Nanobody substitutions against a Rhodococcus HNH protein

A lone tyrosine, set in a helix among glutamates, histidines and nonpolar side chains, stands out on the surface considered here. The target was a Rhodococcus protein with an HNH endonuclease signature motif, possibly just one domain of it. All structures and outcomes below are a model's predictions, plausible but not verified by experiment.

Target sequence: MHTVTELPINMQTKVTEIDRGHTSQCWEWQGATSNRGYGQVGRNGKTCSTHVVAYVELVGPIPDGLQIDHLCRNRKCCNPEHLEPVTGRVNCSRSIQATKIRCHKGHPLAGANLIIKKRPNGLQIRNCRVCTLETQRRHRERTGTVGRYNTADRVRKILAAAELAVAS

Starting nanobody: QVQLQESGGGLVQAGGSLRLSCAASGSTSRIFYMGWYRQAPGKEREFVAGIRGIRRTDYADSVKGRFTISRDNDTVYLQMNSLKPEDTAVYYCAAERLRPLTPGGYDTYWGQGTQVTVSS

Predicted starting complex, target first:
């Protein structure tokens, strides 16, 4: 339906179509990015976000009070099929952090390894217990209190139980 | 879902003007196309004008130079000038809304139509 050739000319030449495991390809911006990783392009003498320009040009005006979210979670993507106007609350709830089944080190976020913290705003944070224990251990080593908390066997048992919870 | 409501139809003398409006409501956030179609008695529905995004317009040859389509948020307008008796028809608004993460996938929605009658 939409193609990269429908983008403004100054965007078409800096977009690469990339398969990132979705039902359609990301249109990944290859030019300048903001410090938060969003694509940037010049338009009418001003710097604009590439996904916002793509949405407005190919889909239509953004409803008042909304911002454009990446359904694909690729901040450089400007494929309008991967873009949705949302409130900030919906955007936070749909973050990759909220849908992860493994932490950044690959530990299963399940069973004995999953810590759920509720925020005052009703959102939940899913933390890795093993990563928390490791952070606490490194802190104790810096302060000279190491030795009272041998966690090796505990970590092994936590991960074994968590892998079983993911597999079931 | 998307609901479309047309307005602005009526009776006008040849050479006159009318402005049609179509307001979209409901799940409108991914509407990428809005357009106007018309159906005269005993004839098939035909394309009149369409707008993709905010500025990519297209017109049927029979209305070029006389009709102008425009869009403001979720409302599309059709300015009809120099109206002729052959423009008499029921005018329908249509919208196409993208399905997320579906290659080429979209849904089409139609309004109920508004009568335009151009007298000689």
């Amino acid at each position: 339906m939409h193609t990269v050739t429908e983008l403004p000319i100054n965007m078409q030449t800096k977009v690469t179509e990339i398969d990132r495991g979705h039902t359609s390809q990301c249109w990944e911006w290859q030019g300048a990015t903001s410090n938060r990783g969003y694509g940037q392009v010049g338009r009418n003498g001003k710097t604009c976000s590439t996904h916002v320009v793509a949405y407005v040009e190919l889909v239509g005006p953004i409803p008042d009070g909304l911002q454009i979210d990446h359904l694909c979670r690729n901040r450089k993507c400007c494929n309008p099929e991967h873009l949705e106007p949302v409130t900030g609350r919906v955007n936070c709830s749909r973050s990759i952090q909220a849908t992860k089944i493994r932490c950044h080190k690959g530990h299963p976020l399940a069973g004995a390894n999953l810590i759920i913290k509720k925020r005052p705003n009703g959102l939940q944070i899913r933390n890795c217990r093993v990563c928390t224990l490791e952070t606490q251990r490194r802190h104790r080593e810096r302060t000279g209190t190491v030795g009272r908390y041998n966690t090796a066997d505990r970590v092994r048992k936590i991960l074994a139980a968590a892998e079983l919870a993911v597999a079931s | 879902q998307v609901q479309l409501q047309e307005s602005g139809g009526g009776l006008v003398q040849a050479g006159g003007s009318l402005r049609l409006s179509c307001a979209a409501s409901g799940s409108t956030s991914r509407i990428f196309y809005m357009g106007w179609y018309r159906q005269a008695p005993g004839k098939e529905r035909e394309f009149v004008a369409g707008i993709r995004g905010i500025r990519r317009t297209d017109y049927a040859d029979s209305v070029k130079g006389r009709f102008t389509i425009s869009r403001d948020n979720d409302t599309v307008y059709l300015q009809m000038n120099s109206l002729k008796p052959e423009d008499t028809a029921v005018y329908y608004c249509a919208a196409e809304r993208l399905r997320p993460l579906t290659p080429g996938g979209y849904d089409t929605y139609w309004g109920q139509g508004t009568q335009v009658t151009v007298s000689s």

Residues are numbered sequentially along each chain, not by an antibody scheme, and all substitutions were in the nanobody.

The first variant changed arginine 52 to lysine in CDR2, and proline 103 to methionine and tyrosine 106 to lysine in CDR3. The starting design had no reliable placement, so the old residues had no assignable contacts. The result was a large predicted gain and became the running best. Lys106 rested against the target's Met1, while Lys52 and Met103 grazed its Glu6 and Thr23, respectively. No single substitution could be credited.

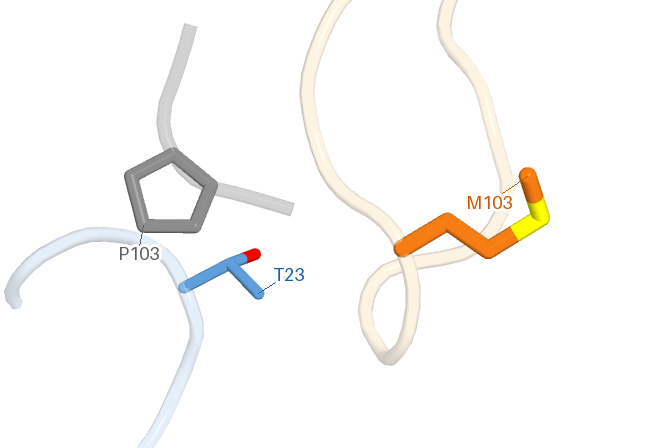
Proline 103 to methionine near Thr23, with the old side chain gray, the new one orange and the target blue. In every panel, a dashed line is a polar contact in that particular model; the text counts only contacts that most of the models share.

Leucine 98 to aspartate altered a CDR3 residue lying against the target's His2 and Glu81. This was predicted to be very harmful, and the model could no longer place the nanobody with confidence. Trading a nonpolar contact for a carboxylate beside Glu81 probably brought repulsion and a desolvation cost.

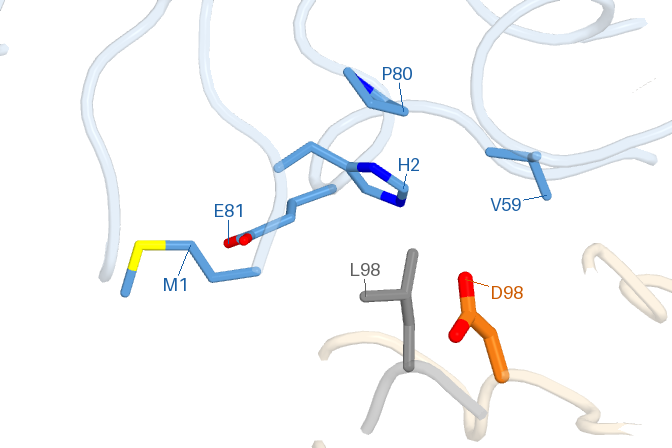
Leucine 98 to aspartate among the target's Met1, His2, Val59, Pro80 and Glu81.

Next came serine 29 to aspartate, where CDR1 met the target's Pro85. A large predicted loss followed, with no dependable pose. The target's nearby Glu84 may have disfavored the added negative charge.

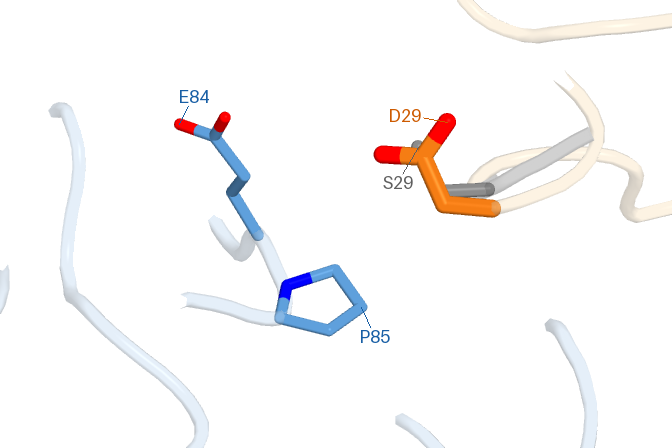
Serine 29 to aspartate beside the target's Glu84 and Pro85.

Another variant combined phenylalanine 32 to leucine, arginine 55 to leucine and glycine 104 to arginine. Phe32, in CDR1, had packed against the target's His2 and Val59, while Arg55 in CDR2 skimmed its Glu57 and Gly104 in CDR3 its Thr23. The combination was expected to be a much weaker binder. Its placement became uncertain, and the individual effects could not be separated.

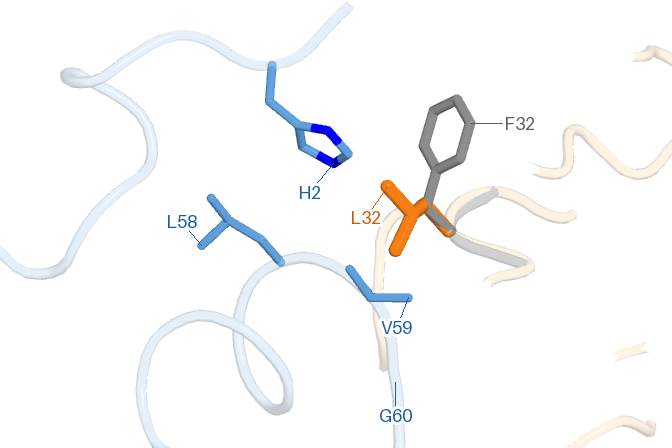
Phenylalanine 32 to leucine near the target's His2, Leu58, Val59 and Gly60.

Arginine 30 to glycine removed a CDR1 side chain that hydrogen-bonded to the backbone of the target's Leu83 and lay along its Glu84. The main chain of Arg30 also bonded to the target's Tyr55. The predicted loss was large, and no convincing pose remained. Glycine could not reach Leu83 and may also have loosened the loop.

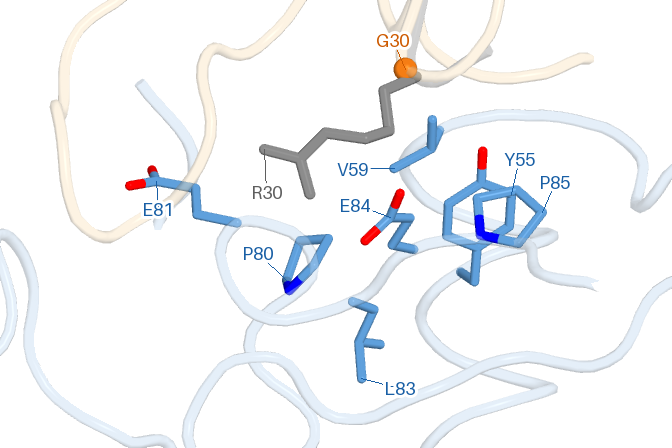
Arginine 30 to glycine with the target's Tyr55, Leu83 and Glu84.

Arginine 55 to serine shortened the CDR2 residue that brushed the target's Glu57. This was predicted to be helpful, and the variant became the running best. Ser55 still only brushed Glu57, but the nanobody's Ile54 picked up the target's Pro61, while Arg30 gave up its bond to Tyr55. Shedding a long, little-used side chain perhaps let the loop settle differently.

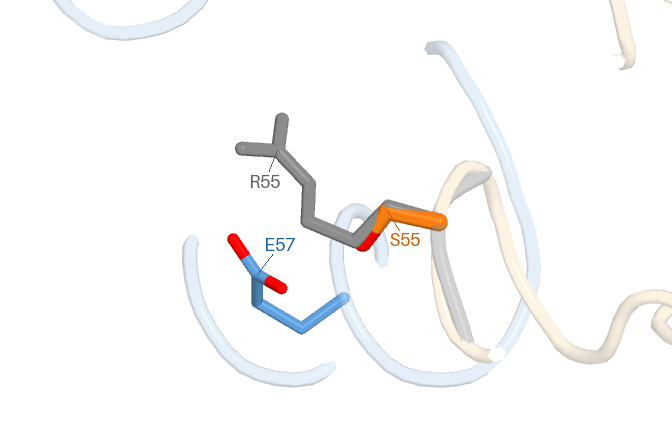
Arginine 55 to serine beside the target's Glu57.

Arginine 30 to valine was then tried. At this stage Arg30 bonded to the backbone of the target's Glu81 and Leu83 and lay against its Glu84. The variant was expected to bind far more weakly and had no trustworthy pose. Like glycine, valine lacked the reach and hydrogen-bond donors of arginine, which suggested that those features mattered.

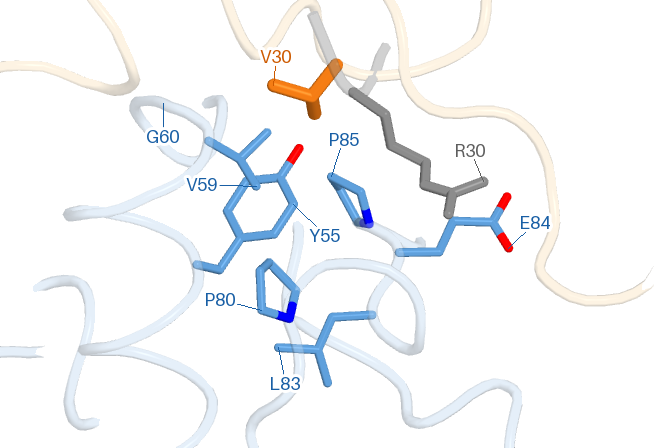
Arginine 30 to valine near the target's Tyr55, Leu83 and Glu84.

Isoleucine 54 to valine trimmed a CDR2 side chain resting on the target's Gly60 and Pro61. It was predicted to be harmless but no improvement, so isoleucine stayed. Valine kept Gly60 and lost Pro61, implying that the proline contact contributed little.

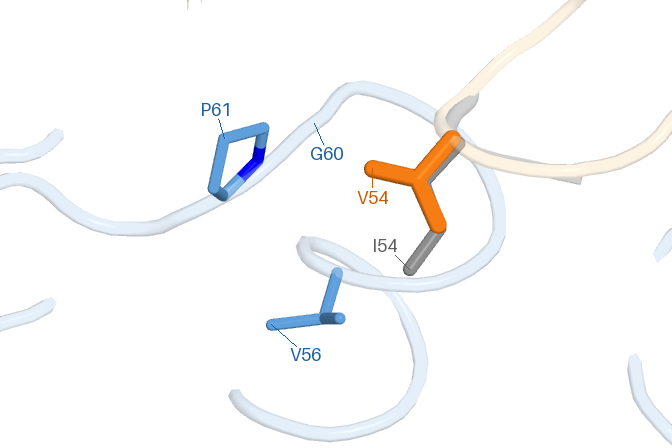
Isoleucine 54 to valine with the target's Val56, Gly60 and Pro61.

In CDR3, threonine 102 to histidine replaced a residue in glancing contact with the target's Thr23. The prediction hardly moved, and the running best stood. His102 leaned on the target's Thr99, apparently a peripheral contact of little value.

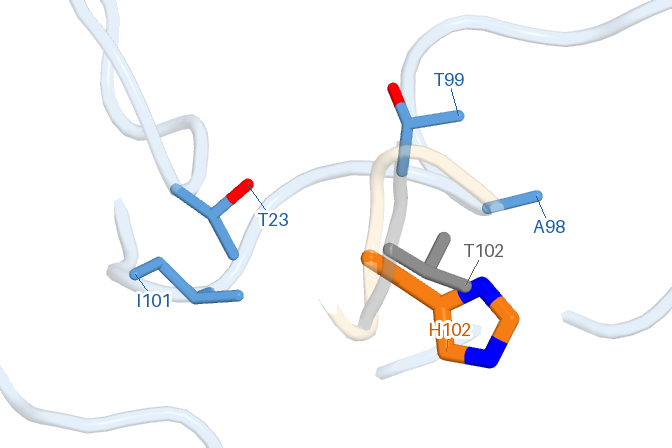
Threonine 102 to histidine near the target's Thr23, Ala98, Thr99 and Ile101.

Phenylalanine 32 to leucine returned on its own, with Phe32 still seated on the target's His2 and Val59. It gave a large predicted loss and left the pose unresolved. Hydrophobicity alone evidently did not suffice, and the broad, flat ring probably fitted better. This substitution could have accounted for the earlier combined loss, though that did not clear its companions.

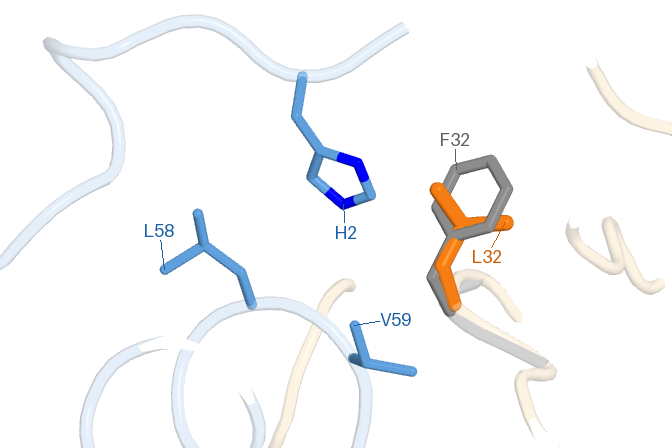
Phenylalanine 32 to leucine against the target's His2, Leu58 and Val59.

Glycine 105 to tyrosine put a ring where CDR3 had just reached the target's Met1. The model predicted this to be very harmful and found no secure placement. There may have been no room, or the loop may have needed glycine's backbone freedom.

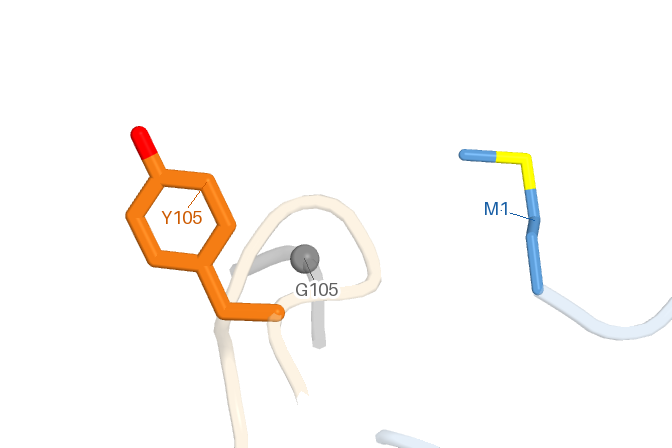
Glycine 105 to tyrosine beside the target's Met1.

Tyrosine 33 to arginine changed a CDR1 residue with no persistent target contact. The variant was expected to be a stronger binder and took over as the running best. Arg33 made no lasting contact either, but the nanobody's Arg30 regained its main-chain bond to the target's Tyr55. Lys52 now bonded to the backbone of the target's Met1 and packed against its His2, while Ile54 let go of Pro61. The effect seemed indirect, perhaps through loop arrangement or added positive charge facing an acidic surface.

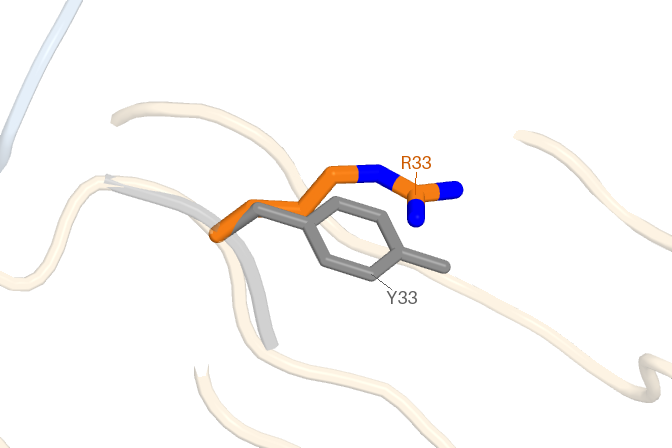
Tyrosine 33 to arginine, with no target residue close enough to be drawn.

Leucine 101 to tyrosine enlarged a CDR3 residue nestled among the target's His22, Leu71, Cys72 and His82, its main chain bonded to Thr23. The outcome was a large predicted loss. Yet tyrosine kept those contacts and added a hydrogen bond to His22, so the contacts did not explain it. The ring may have strained a pocket better sized for leucine.

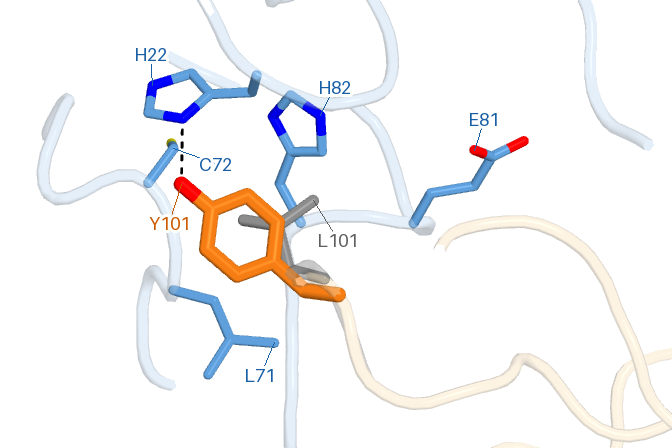
Leucine 101 to tyrosine among the target's His22, Leu71, Cys72 and His82.

Lysine 52 to arginine restored the original CDR2 residue. The lysine had formed a salt bridge with the target's Glu6, besides its contacts with Met1 and His2. Predicted binding was essentially unchanged, and lysine was retained. Arginine kept the salt bridge and the Met1 bond without the His2 packing, so either positive side chain appeared to serve.

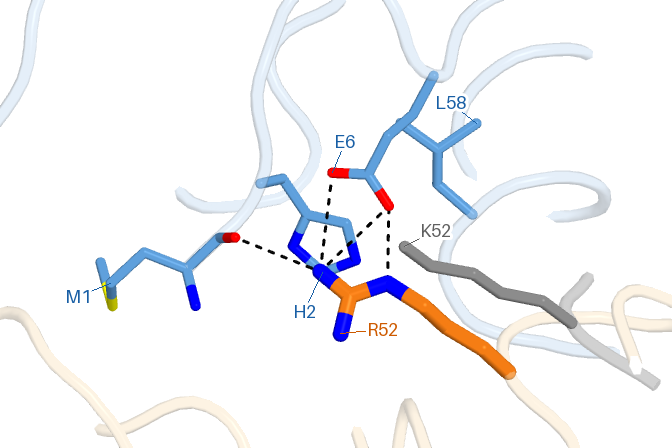
Lysine 52 to arginine with the target's Met1, His2 and Glu6.

Glycine 104 to asparagine added a side chain where CDR3 passed lightly by the target's Thr23. A much weaker binder was predicted. Asn104 made the same faint contact, leaving no direct explanation. A turn that prefers glycine would fit both this result and the earlier variant carrying Arg104.

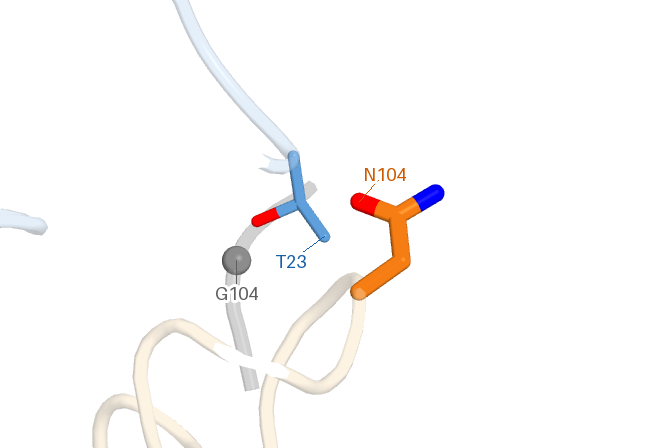
Glycine 104 to asparagine near the target's Thr23.

Serine 29 to phenylalanine, arginine 30 to glycine and leucine 98 to phenylalanine were made together. Ser29 had grazed the target's Tyr55 and Pro85, Arg30 had engaged its Tyr55, Leu83 and Glu84, and Leu98 had rested on its Glu81. The set brought a large predicted loss. Phe29 spread over the target's Pro63, Leu66 and Pro85, and Phe98 over its Met1, His2, Val59, Pro80 and Glu81, but Gly30 only skimmed Tyr55 and Val59. Losing Arg30 was a likely cause, given its earlier replacements, although the phenylalanines were never tested alone.

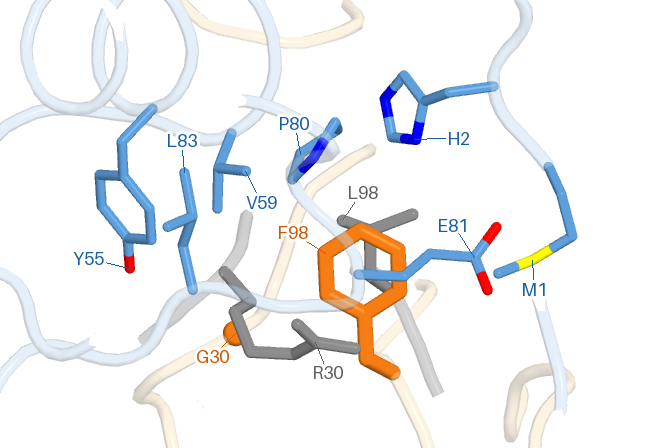
Leucine 98 to phenylalanine and arginine 30 to glycine, with the target's His2, Tyr55, Val59, Glu81 and Leu83.

The best design overall was therefore the variant that introduced Arg33, carrying Lys52, Ser55, Met103 and Lys106 from earlier steps. It had a confidently modelled interface and was expected to be a far stronger binder than the start.

Final nanobody: QVQLQESGGGLVQAGGSLRLSCAASGSTSRIFRMGWYRQAPGKEREFVAGIKGISRTDYADSVKGRFTISRDNDTVYLQMNSLKPEDTAVYYCAAERLRPLTMGGKDTYWGQGTQVTVSS

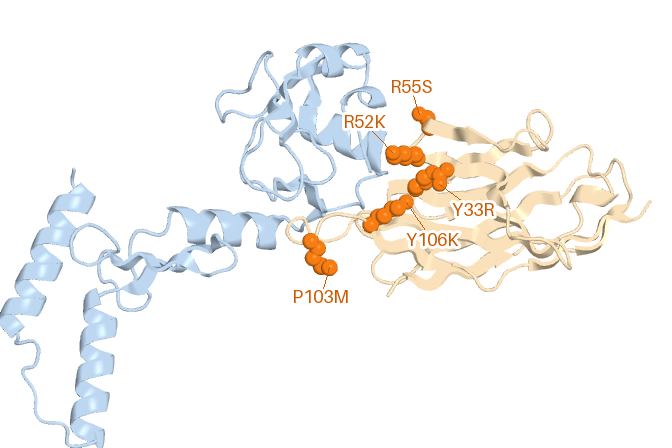
The whole final complex, with the target pale blue, the nanobody pale orange and side chains that differ from the start as orange spheres.

For this target, the predictions favored arginine at nanobody position 30 to reach the target's Leu83 backbone, phenylalanine at 32 over its His2 and Val59, leucine at 98 against its Glu81, and leucine at 101 in the pocket by its His22 and His82. Position 52 suited lysine or arginine, paired with the target's Glu6. The modelled interface also used contacts never probed individually: the nanobody's Arg56 with Glu6, Lys106 with Met1, and framework Arg71 and Asn73 with the Val59 backbone and Pro61, respectively.

Around that core, the predictions preferred serine at nanobody position 55 and arginine at 33, and tolerated valine at 54 and histidine at 102. They argued against aspartate at 29 or 98 near the target's glutamates, shortening Arg30, removing the ring at 32, enlarging 101 to tyrosine, and replacing the glycines at 104 and 105.